A methionine in a surface loop, flanked by an aspartate and a proline, marks this site on catechol O-methyltransferase from leotiomyceta. The starting nanobody meets that loop with both its framework and its complementarity-determining regions (CDRs). All structures and binding changes here are computed, not measured in a laboratory.

Target: MDQQKKRHHGGEGSILERSKEQQQQLREHILSQPAGKYVGKPWDLIQDIEAFATEKRLPMIFKSAKIQTSKGVLAALDPKPKTVVEFGTFVGTSAIAWAAMLQEFNGADAQDIKVFTFEFDESVAAVARDIIKTAGLDKIIEVHVGPGSESLKKLHAEGRVQQGQLDVVFIDHWEKHYLPDLKLCEELKLFHAGSVALADNTDMPGAPDYLAYVKKGGDGPVKYESESLVSQNERGPSIVEASKIVAV

Starting nanobody: QVQLQESGGGLVQAGGSLRLSCAASGNIFSIYAMGWYRQAPGKEREFVASISDDGSTNYADSVKGRFTISRDNAKNTVYLQMNSLKPEDTAVYYCAVRAFLGPDTRYSDLYWGQGTQVTVSS

The predicted pose of the binder on its target:
């Protein structure tokens, strides 16, 4: 049995267990809204998720300030991005944002836009899928359960993310895995010149090996040019490290 | 449920030094990282420095060489030694802590203190 599932805690209920209960409450709140409320309105859905999280103190929601900063990066890409891989789904806020941006850039009826998002925890992934479906985005966004590196390898082996196909990778899971998972994208040759890697929370605790790697420009054929993008929310700065792939 | 208490702010002349401290308490499973941010009048809050549980440090370019961050894990306390202070260092300094939400280290969140004023006169 996977030791990461259902671990015994040495005291009163963990913050994570309460967070999972609040995630179910979020799911129930969103699903209780009028049918069709969020279809074609992914930004309204994101706003309602953020409002719920603020009111109920649900941690780990990717905030609108970071979303808007990231949108600027993606909007500047030419050609416009079509394939996003995300490490760390949680309740789906960022995945919904990526899908909404891909629709804005490529047209609402585009048939070749995809967001592949990876969530380790099956119960969290189930919440995200239900929320994603309320916006009608379940044909664009695919949530894969388990270690993100294994999901990416499987997708590549199946021809679902091919060599040179990855326009954007967003890394927002366990900071110790940031650099290994970036290097997996290199190993599978998924990037093209013009791809971008976005990494969340690089200021604190930081991902110092990841930052050192992208700031020096990489150490192999994939070359990076990096910038720390700072946005502000009501509680302080939100930092995303943006690394443009300038050569492969 | 995490409480952060900053101290050590005050008024100092340019070229002087101050040492800030911040103690974390409350319902904390474990602390991953501790750090400092600042907000000058009319400006947005900005990153200053952080230190992770393994002692790795990170500094904003504007403070490198002048500020030193350290932590005392036994006291759940972070310190910021600020030397060669300049008028542009004038700000409210906020303590921040990134704490794991449980034994599964894949999940963490960021907590903030209420801030302490640092004023550097020219």
């Amino acid at each position: 049995m996977d030791q990461q599932k259902k671990r015994h805690h040495g005291g009163e209920g963990s913050i994570l267990e309460r967070s999972k209960e609040q995630q179910q409450q979020l799911r129930e709140h969103i699903l209780s809204q009028p049918a069709g409320k969020y279809v074609g309105k992914p930004w309204d859905l994101i706003q309602d998720i953020e409002a719920f999280a603020t009111e109920k103190r649900l941690p780990m929601i990717f905030k609108s300030a970071k979303i808007q900063t990231s949108k600027g990066v993606l909007a500047a890409l030419d050609p416009k991005p079509k394939t996003v891989v995300e490490f760390g789904t949680f309740v789906g806020t960022s995945a919904i944002a990526w899908a909404a941006m891909l629709q804005e850039f490529n047209g609402a009826d585009a048939q070749d836009i995809k967001v592949f998002t990876f969530e380790f925890d099956e119960s969290v992934a189930a919440v995200a899928r239900d929320i994603i479906k309320t916006a009608g985005l379940d044909k664009i966004i695919e949530v894969h359960v388990g270690p993100g590196s294994e999901s990416l390898k499987k997708l590549h082996a199946e021809g679902r993310v091919q060599q040179g196909q990855l326009d954007v990778v967003f890394i927002d899971h366990w900071e110790k895995h940031y650099l290994p998972d970036l290097k997996l994208c290199e190993e599978l040759k998924l990037f093209h010149a013009g791809s971008v890697a976005l990494a969340d929370n690089t200021d604190m605790p930081g991902a110092p090996d990841y930052l050192a790697y992208v700031k020096k420009g990489g150490d192999g054929p994939v070359k990076y040019e990096s910038e720390s993008l700072v946005s502000q929310n009501e509680r302080g700065p939100s930092i995303v490290e943006a690394s443009k792939i300038v050569a492969v | 449920q995490v409480q952060l208490q900053e101290s050590g702010g005050g008024l100092v002349q340019a070229g002087g030094s101050l040492r800030l401290s911040c103690a974390a308490s409350g319902n904390i499973f474990s602390i991953y990282a501790m750090g400092w941010y600042r907000q000058a009048p009319g400006k947005e809050r900005e990153f200053v420095a952080s230190i992770s549980d393994d002692g790795s440090t990170n500094y904003a370019d504007s403070v490198k060489g002048r500020f030193t961050i350290s932590r005392d894990n036994a006291k759940n306390t972070v310190y910021l030694q600020m030397n060669s202070l300049k008028p542009e260092d004038t700000a409210v300094y906020y303590c921040a802590v990134r704490a794991f939400l449980g034994p599964d280290t894949r999940y963490s969140d960021l907590y903030w203190g209420q801030g302490t004023q640092v004023t550097v006169s020219s």

Numbering is sequential along each chain. Substitutions are always in the binder, and each variant is built on and compared with the baseline, the best design so far.

## Glutamate at 32

Problem: What does Y32→E do in CDR1?

Solution: Predicted affinity falls. Y32 rests against the target's P205, whereas the variant has no reliable pose. A charged carboxylate is probably a poor replacement for an aromatic ring lying on proline.

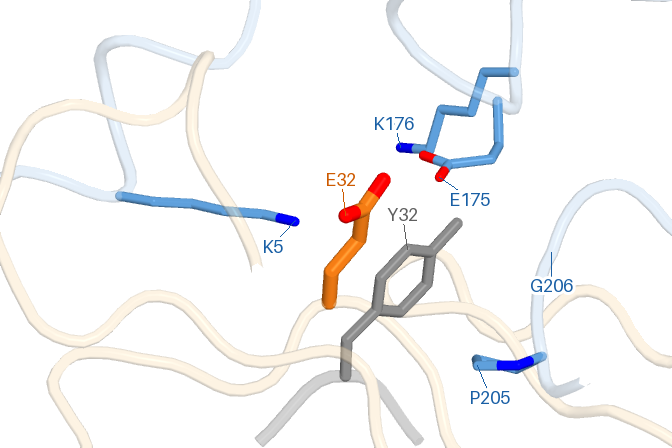
Y32→E near target E175, K176 and P205, with the old side chain gray, the new one orange and target residues blue. Dashes in these pictures mark polar contacts in a single prediction; a bond that most other predictions lack is treated as absent in the text.

## Positions 32 and 105

Problem: How does Y32→I fare with T105→W in CDR3?

Solution: The modelled interaction gets weaker. Originally Y32 touches target P205 and T105 touches target W174. The variant cannot be placed with confidence, so neither substitution can be singled out.

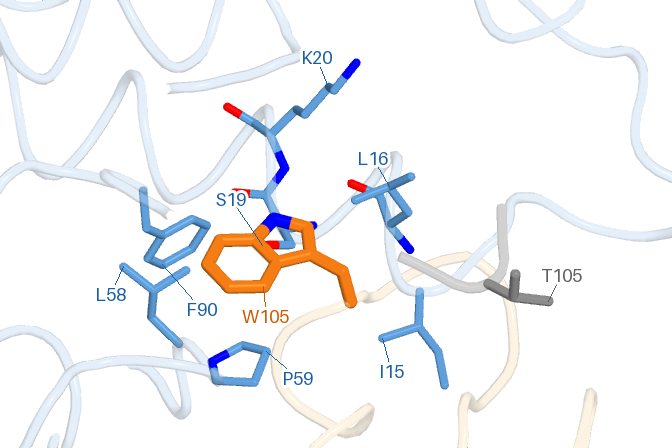
T105→W, overlaid on the earlier pose, near target I15, L16, P59 and F90.

## Positions 104 and 107

Problem: What follows from D104→P and Y107→H in CDR3?

Solution: Predicted affinity drops. D104 only grazes target L16, but Y107 lies against L16 and M60 and hydrogen-bonds to E119. Histidine may be too short for both jobs, and proline restricts the backbone, though the uncertain pose confirms neither idea.

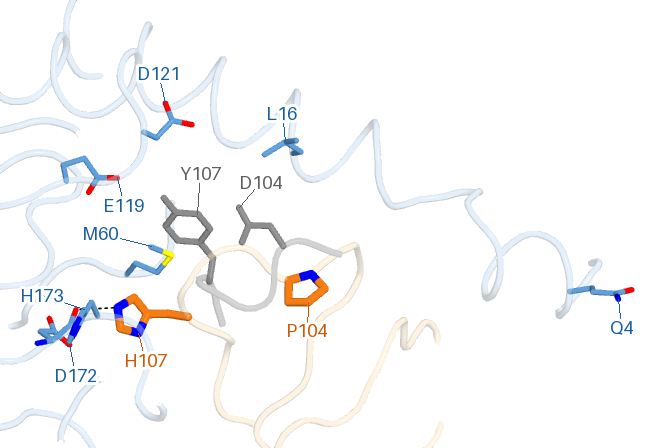
Y107→H and D104→P near target L16, M60 and E119.

## Positions 98 and 101

Problem: What happens with R98→F and L101→I in CDR3?

Solution: The modelled interaction weakens. R98 hydrogen-bonds to the target's M204 backbone and leans on M204 and P205, while L101 meets I15. Phenylalanine cannot donate that bond, a plausible cost, but no dependable pose emerges.

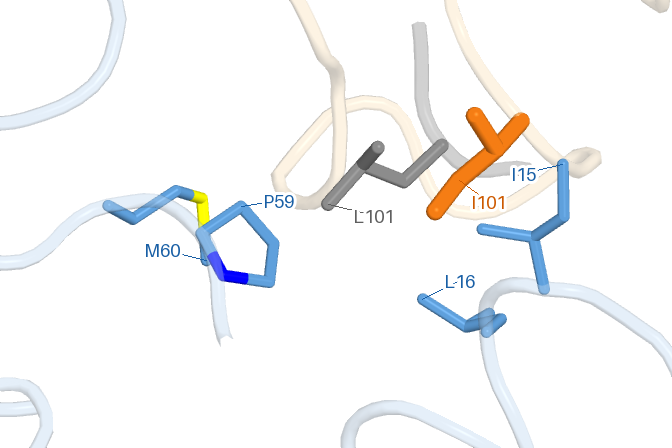
L101→I near target I15, L16, P59 and M60.

## Positions 32 and 96

Problem: How do two valines, Y32→V and A96→V at the base of CDR3, compare?

Solution: Predicted affinity falls, and the pose is unresolved. A96 scarcely reaches target M204, while Y32 covers P205. Glutamate, isoleucine and valine at 32 all appear in losing variants, suggesting that the starting pose relies on the ring.

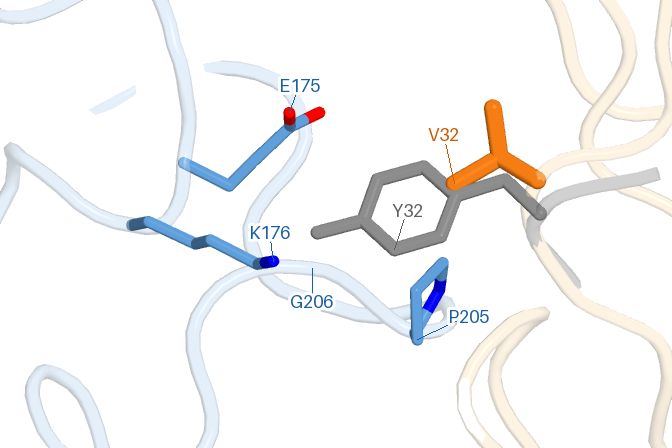
Y32→V near target E175, K176, P205 and G206.

## Positions 107 and 110

Problem: What do Y107→K and L110→S bring to CDR3?

Solution: They weaken the modelled interaction. Y107 covers target L16 and M60, and L110 covers M204. Polar replacements probably suit these greasy side chains less well, although the new contacts cannot be read reliably.

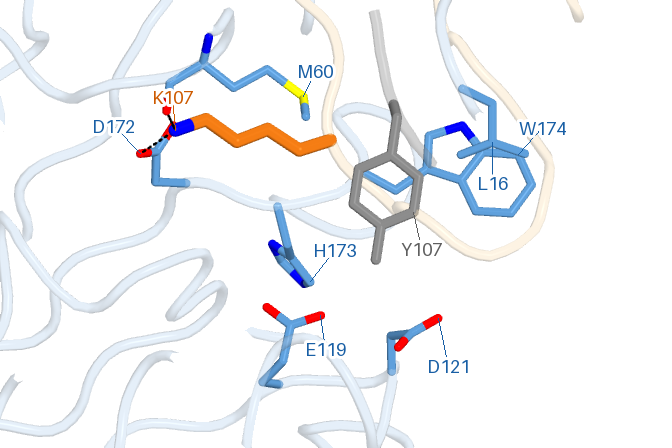
Y107→K near target L16, M60, E119 and D121.

## Positions 104 and 105

Problem: What comes of D104→G with T105→R in CDR3?

Solution: Predicted affinity rises sharply, and this variant becomes the baseline. T105 simply touched target W174. R105 lies along H173 and W174 and hydrogen-bonds to the backbone of D172 and H173. G104 makes no lasting contact, but removing an acid and adding flexibility may help the loop settle. The two contributions cannot be separated.

The binder also shifts. Its S50 and N58 gain hydrogen bonds to the target backbone at P205 and D203 respectively, while its R106 leaves target F120.

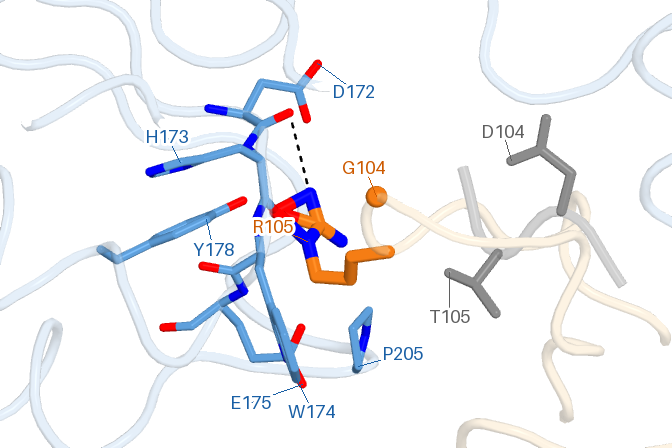
T105→R and D104→G near target D172, H173 and W174, with the old binder overlaid on the new pose.

## Positions 106 and 110

Problem: What is the effect of R106→E and L110→F in CDR3?

Solution: The modelled interaction gets weaker. R106 now nestles against target M60, F90 and D121, forming a salt bridge with D121, whereas E106 only brushes M60. F110 keeps leucine's contact with target M204 and its backbone bond to R235. The charge reversal is therefore the likelier cause.

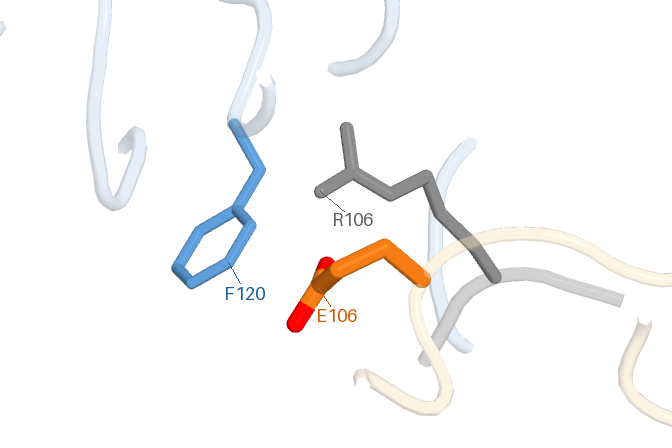
R106→E near target F120, with the old binder overlaid on the new pose.

## Positions 28 and 56

Problem: How does I28→S in CDR1 combine with S56→R in CDR2?

Solution: Predicted affinity rises, and both substitutions are carried forward. Neither residue at 28 holds a contact here, nor does S56. The longer, positive R56 forms a salt bridge with target E175, and binder D109 gains one with target R235. These charge pairs may explain the gain, though R56 is not tested alone.

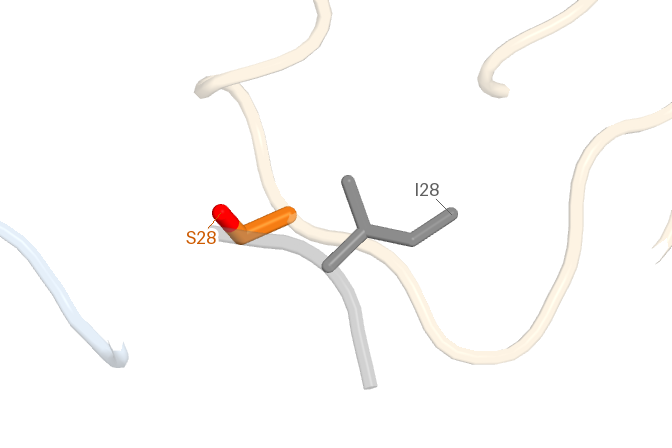
I28→S, with the old binder overlaid on the new pose and no target residue close enough to draw.

## Positions 101 and 108

Problem: What do L101→M and S108→N do in CDR3?

Solution: The modelled interaction gets much weaker. L101 spans target I15 and P59, but M101 retains only P59. Where S108 skimmed P59, N108 meets target M60, which binder R106 loses as the pose moves. Leucine's branched shape may fit better, but these changes only partly explain so large a fall.

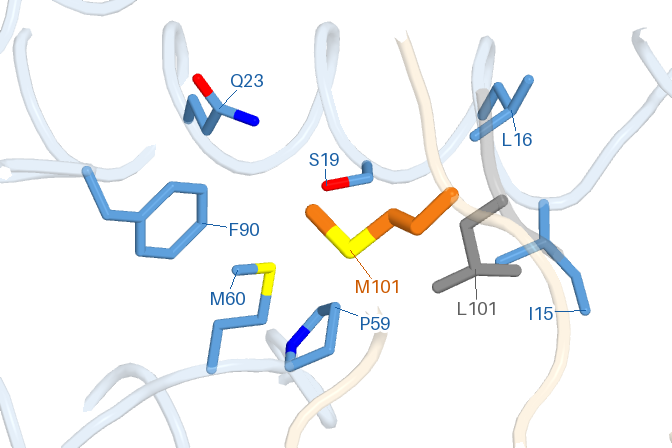
L101→M near target I15, P59 and M60.

## Proline at 100

Problem: How does F100→P alone affect CDR3?

Solution: Predicted affinity rises, giving a new baseline. F100 hardly touches target E12, and P100 hardly touches I15 and L16. The binder shifts: its R98 gains contact with target M204, while its Y32 releases E175 and P205. Like charges also approach, binder D53 to target E175 and binder R98 to target K66. The contacts do not explain the gain; proline may instead stiffen the loop in a useful shape.

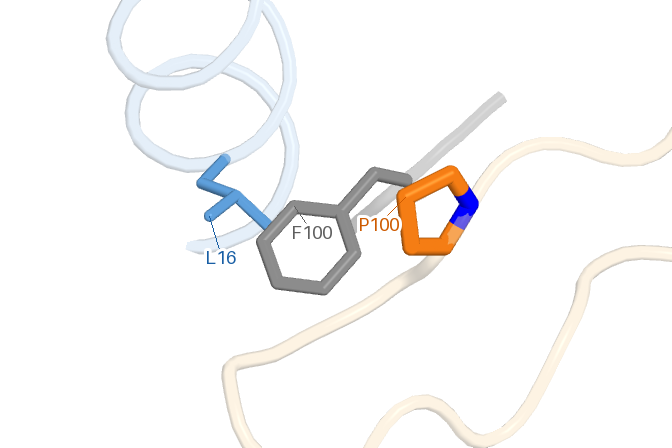
F100→P near target L16, with the old binder overlaid on the new pose.

## Positions 28 and 104

Problem: What results from the reversion S28→I in CDR1 with G104→Y in CDR3?

Solution: Predicted affinity declines. S28 now touches target I15, whereas I28 meets G11. Y104 presses on target F120, which glycine only skirted. The pose moves, binder R56 trades its current salt bridge with target D209 for E175, and binder L101 loses a backbone bond to target S19. The added bulk may displace the loops.

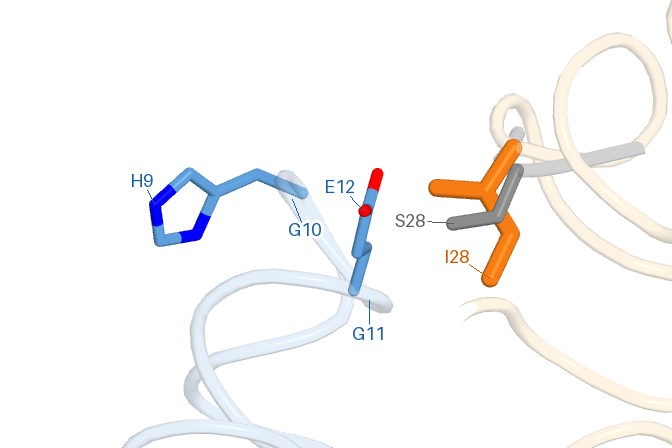
S28→I near target G10, G11 and E12, with the old binder overlaid on the new pose.

## Leucine at 102

Problem: What does G102→L change in CDR3?

Solution: The modelled interaction weakens. Glycine barely reaches target L16, while leucine packs against L16 and V124. Yet binder L101 again loses its bond to target S19, and R56 again swaps target D209 for E175. The backbone shape that glycine allows may matter more than added hydrophobic contact.

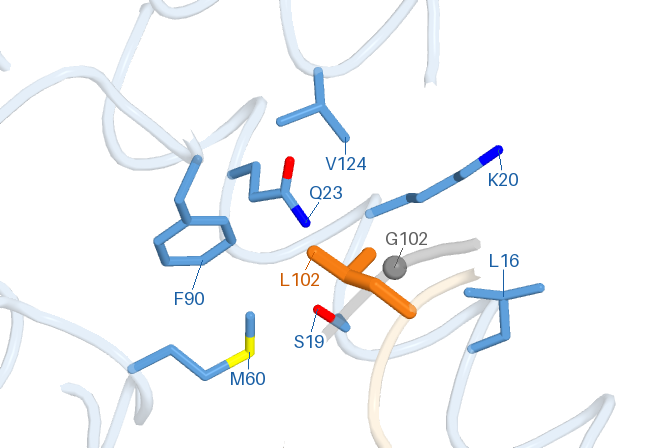
G102→L near target L16, S19 and V124.

## Positions 34 and 50

Problem: How do M34→L in CDR1 and S50→H in CDR2 fare?

Solution: Predicted affinity falls steeply. Either residue at 34 only grazes target M204. S50 hydrogen-bonds to the target backbone at D203 and P205, while H50 lies against M204 and G206 without those bonds. The binder shifts, and its N58 loses bonds to target T202 and D203. Histidine is probably too large for this close approach.

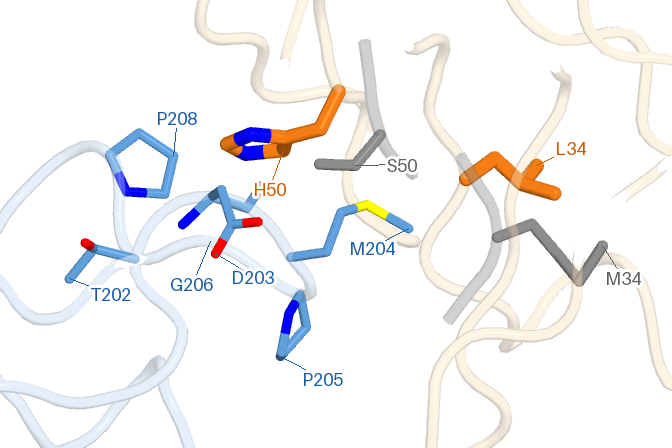
S50→H and M34→L near target D203, M204, P205 and G206.

## Positions 52 and 58

Problem: What follows from S52→N and N58→G in CDR2?

Solution: The modelled interaction gets weaker. N52 hydrogen-bonds to target E175, which serine barely reached. However, G58 gives up asparagine's bonds to the target backbone at T202 and D203 and its contact with P208, and binder S50 loses its bond to P205. These losses appear to outweigh the new bond.

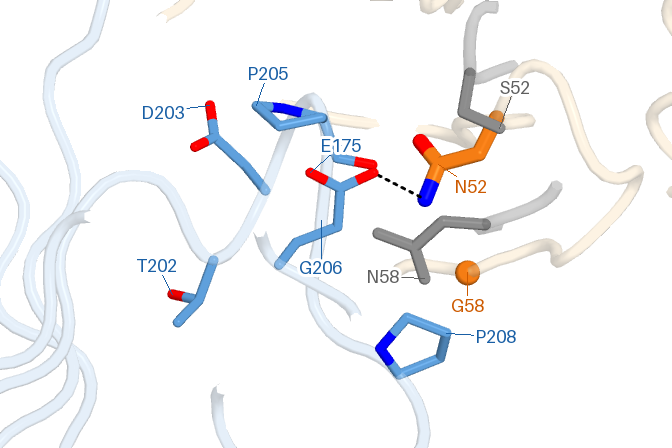
N58→G and S52→N near target E175, T202, D203 and P208.

## What this target wants

The best design carries I28→S, S56→R, F100→P, D104→G and T105→R. Its predicted affinity is far above that of the start, and its modelled interface is confident.

Final nanobody: QVQLQESGGGLVQAGGSLRLSCAASGNSFSIYAMGWYRQAPGKEREFVASISDDGRTNYADSVKGRFTISRDNAKNTVYLQMNSLKPEDTAVYYCAVRAPLGPGRRYSDLYWGQGTQVTVSS

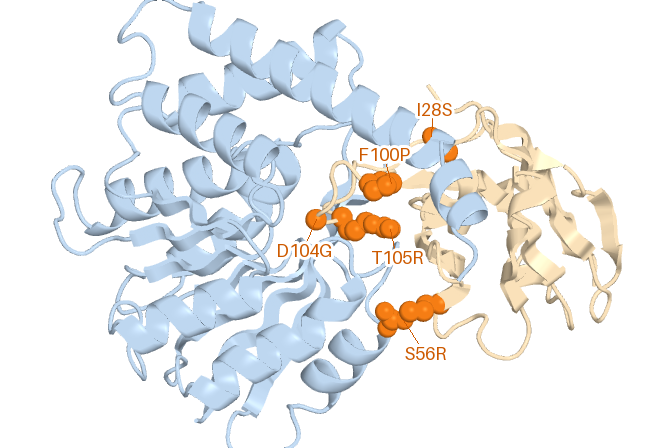
The final complex, with the target pale blue, the binder pale orange and side chains that differ from the start as orange spheres.

The predictions favor a binder that grips the target's T202–P205 loop. Small, polar S50 and the amide of N58 bond to its backbone, framework Y37 bonds to D203, and the long R98 bonds to N201 and the M204 backbone. Hydrophobic L110 covers M204, while aromatic Y107 and W112 lie on target P205 and P237 respectively.

Around that core, the predictions favor arginines: binder R56 pairs with target D209, R105 lies on W174, and R106 ends up paired with D172. CDR3 does best with proline at 100, leucine at 101 and glycine at 102 and 104.

They disfavor bulk at 50 or in place of those glycines, an acid at 106, and removal of the side chain at 58, though most of this evidence comes from paired substitutions. Extra contact tends not to pay when it costs backbone hydrogen bonds.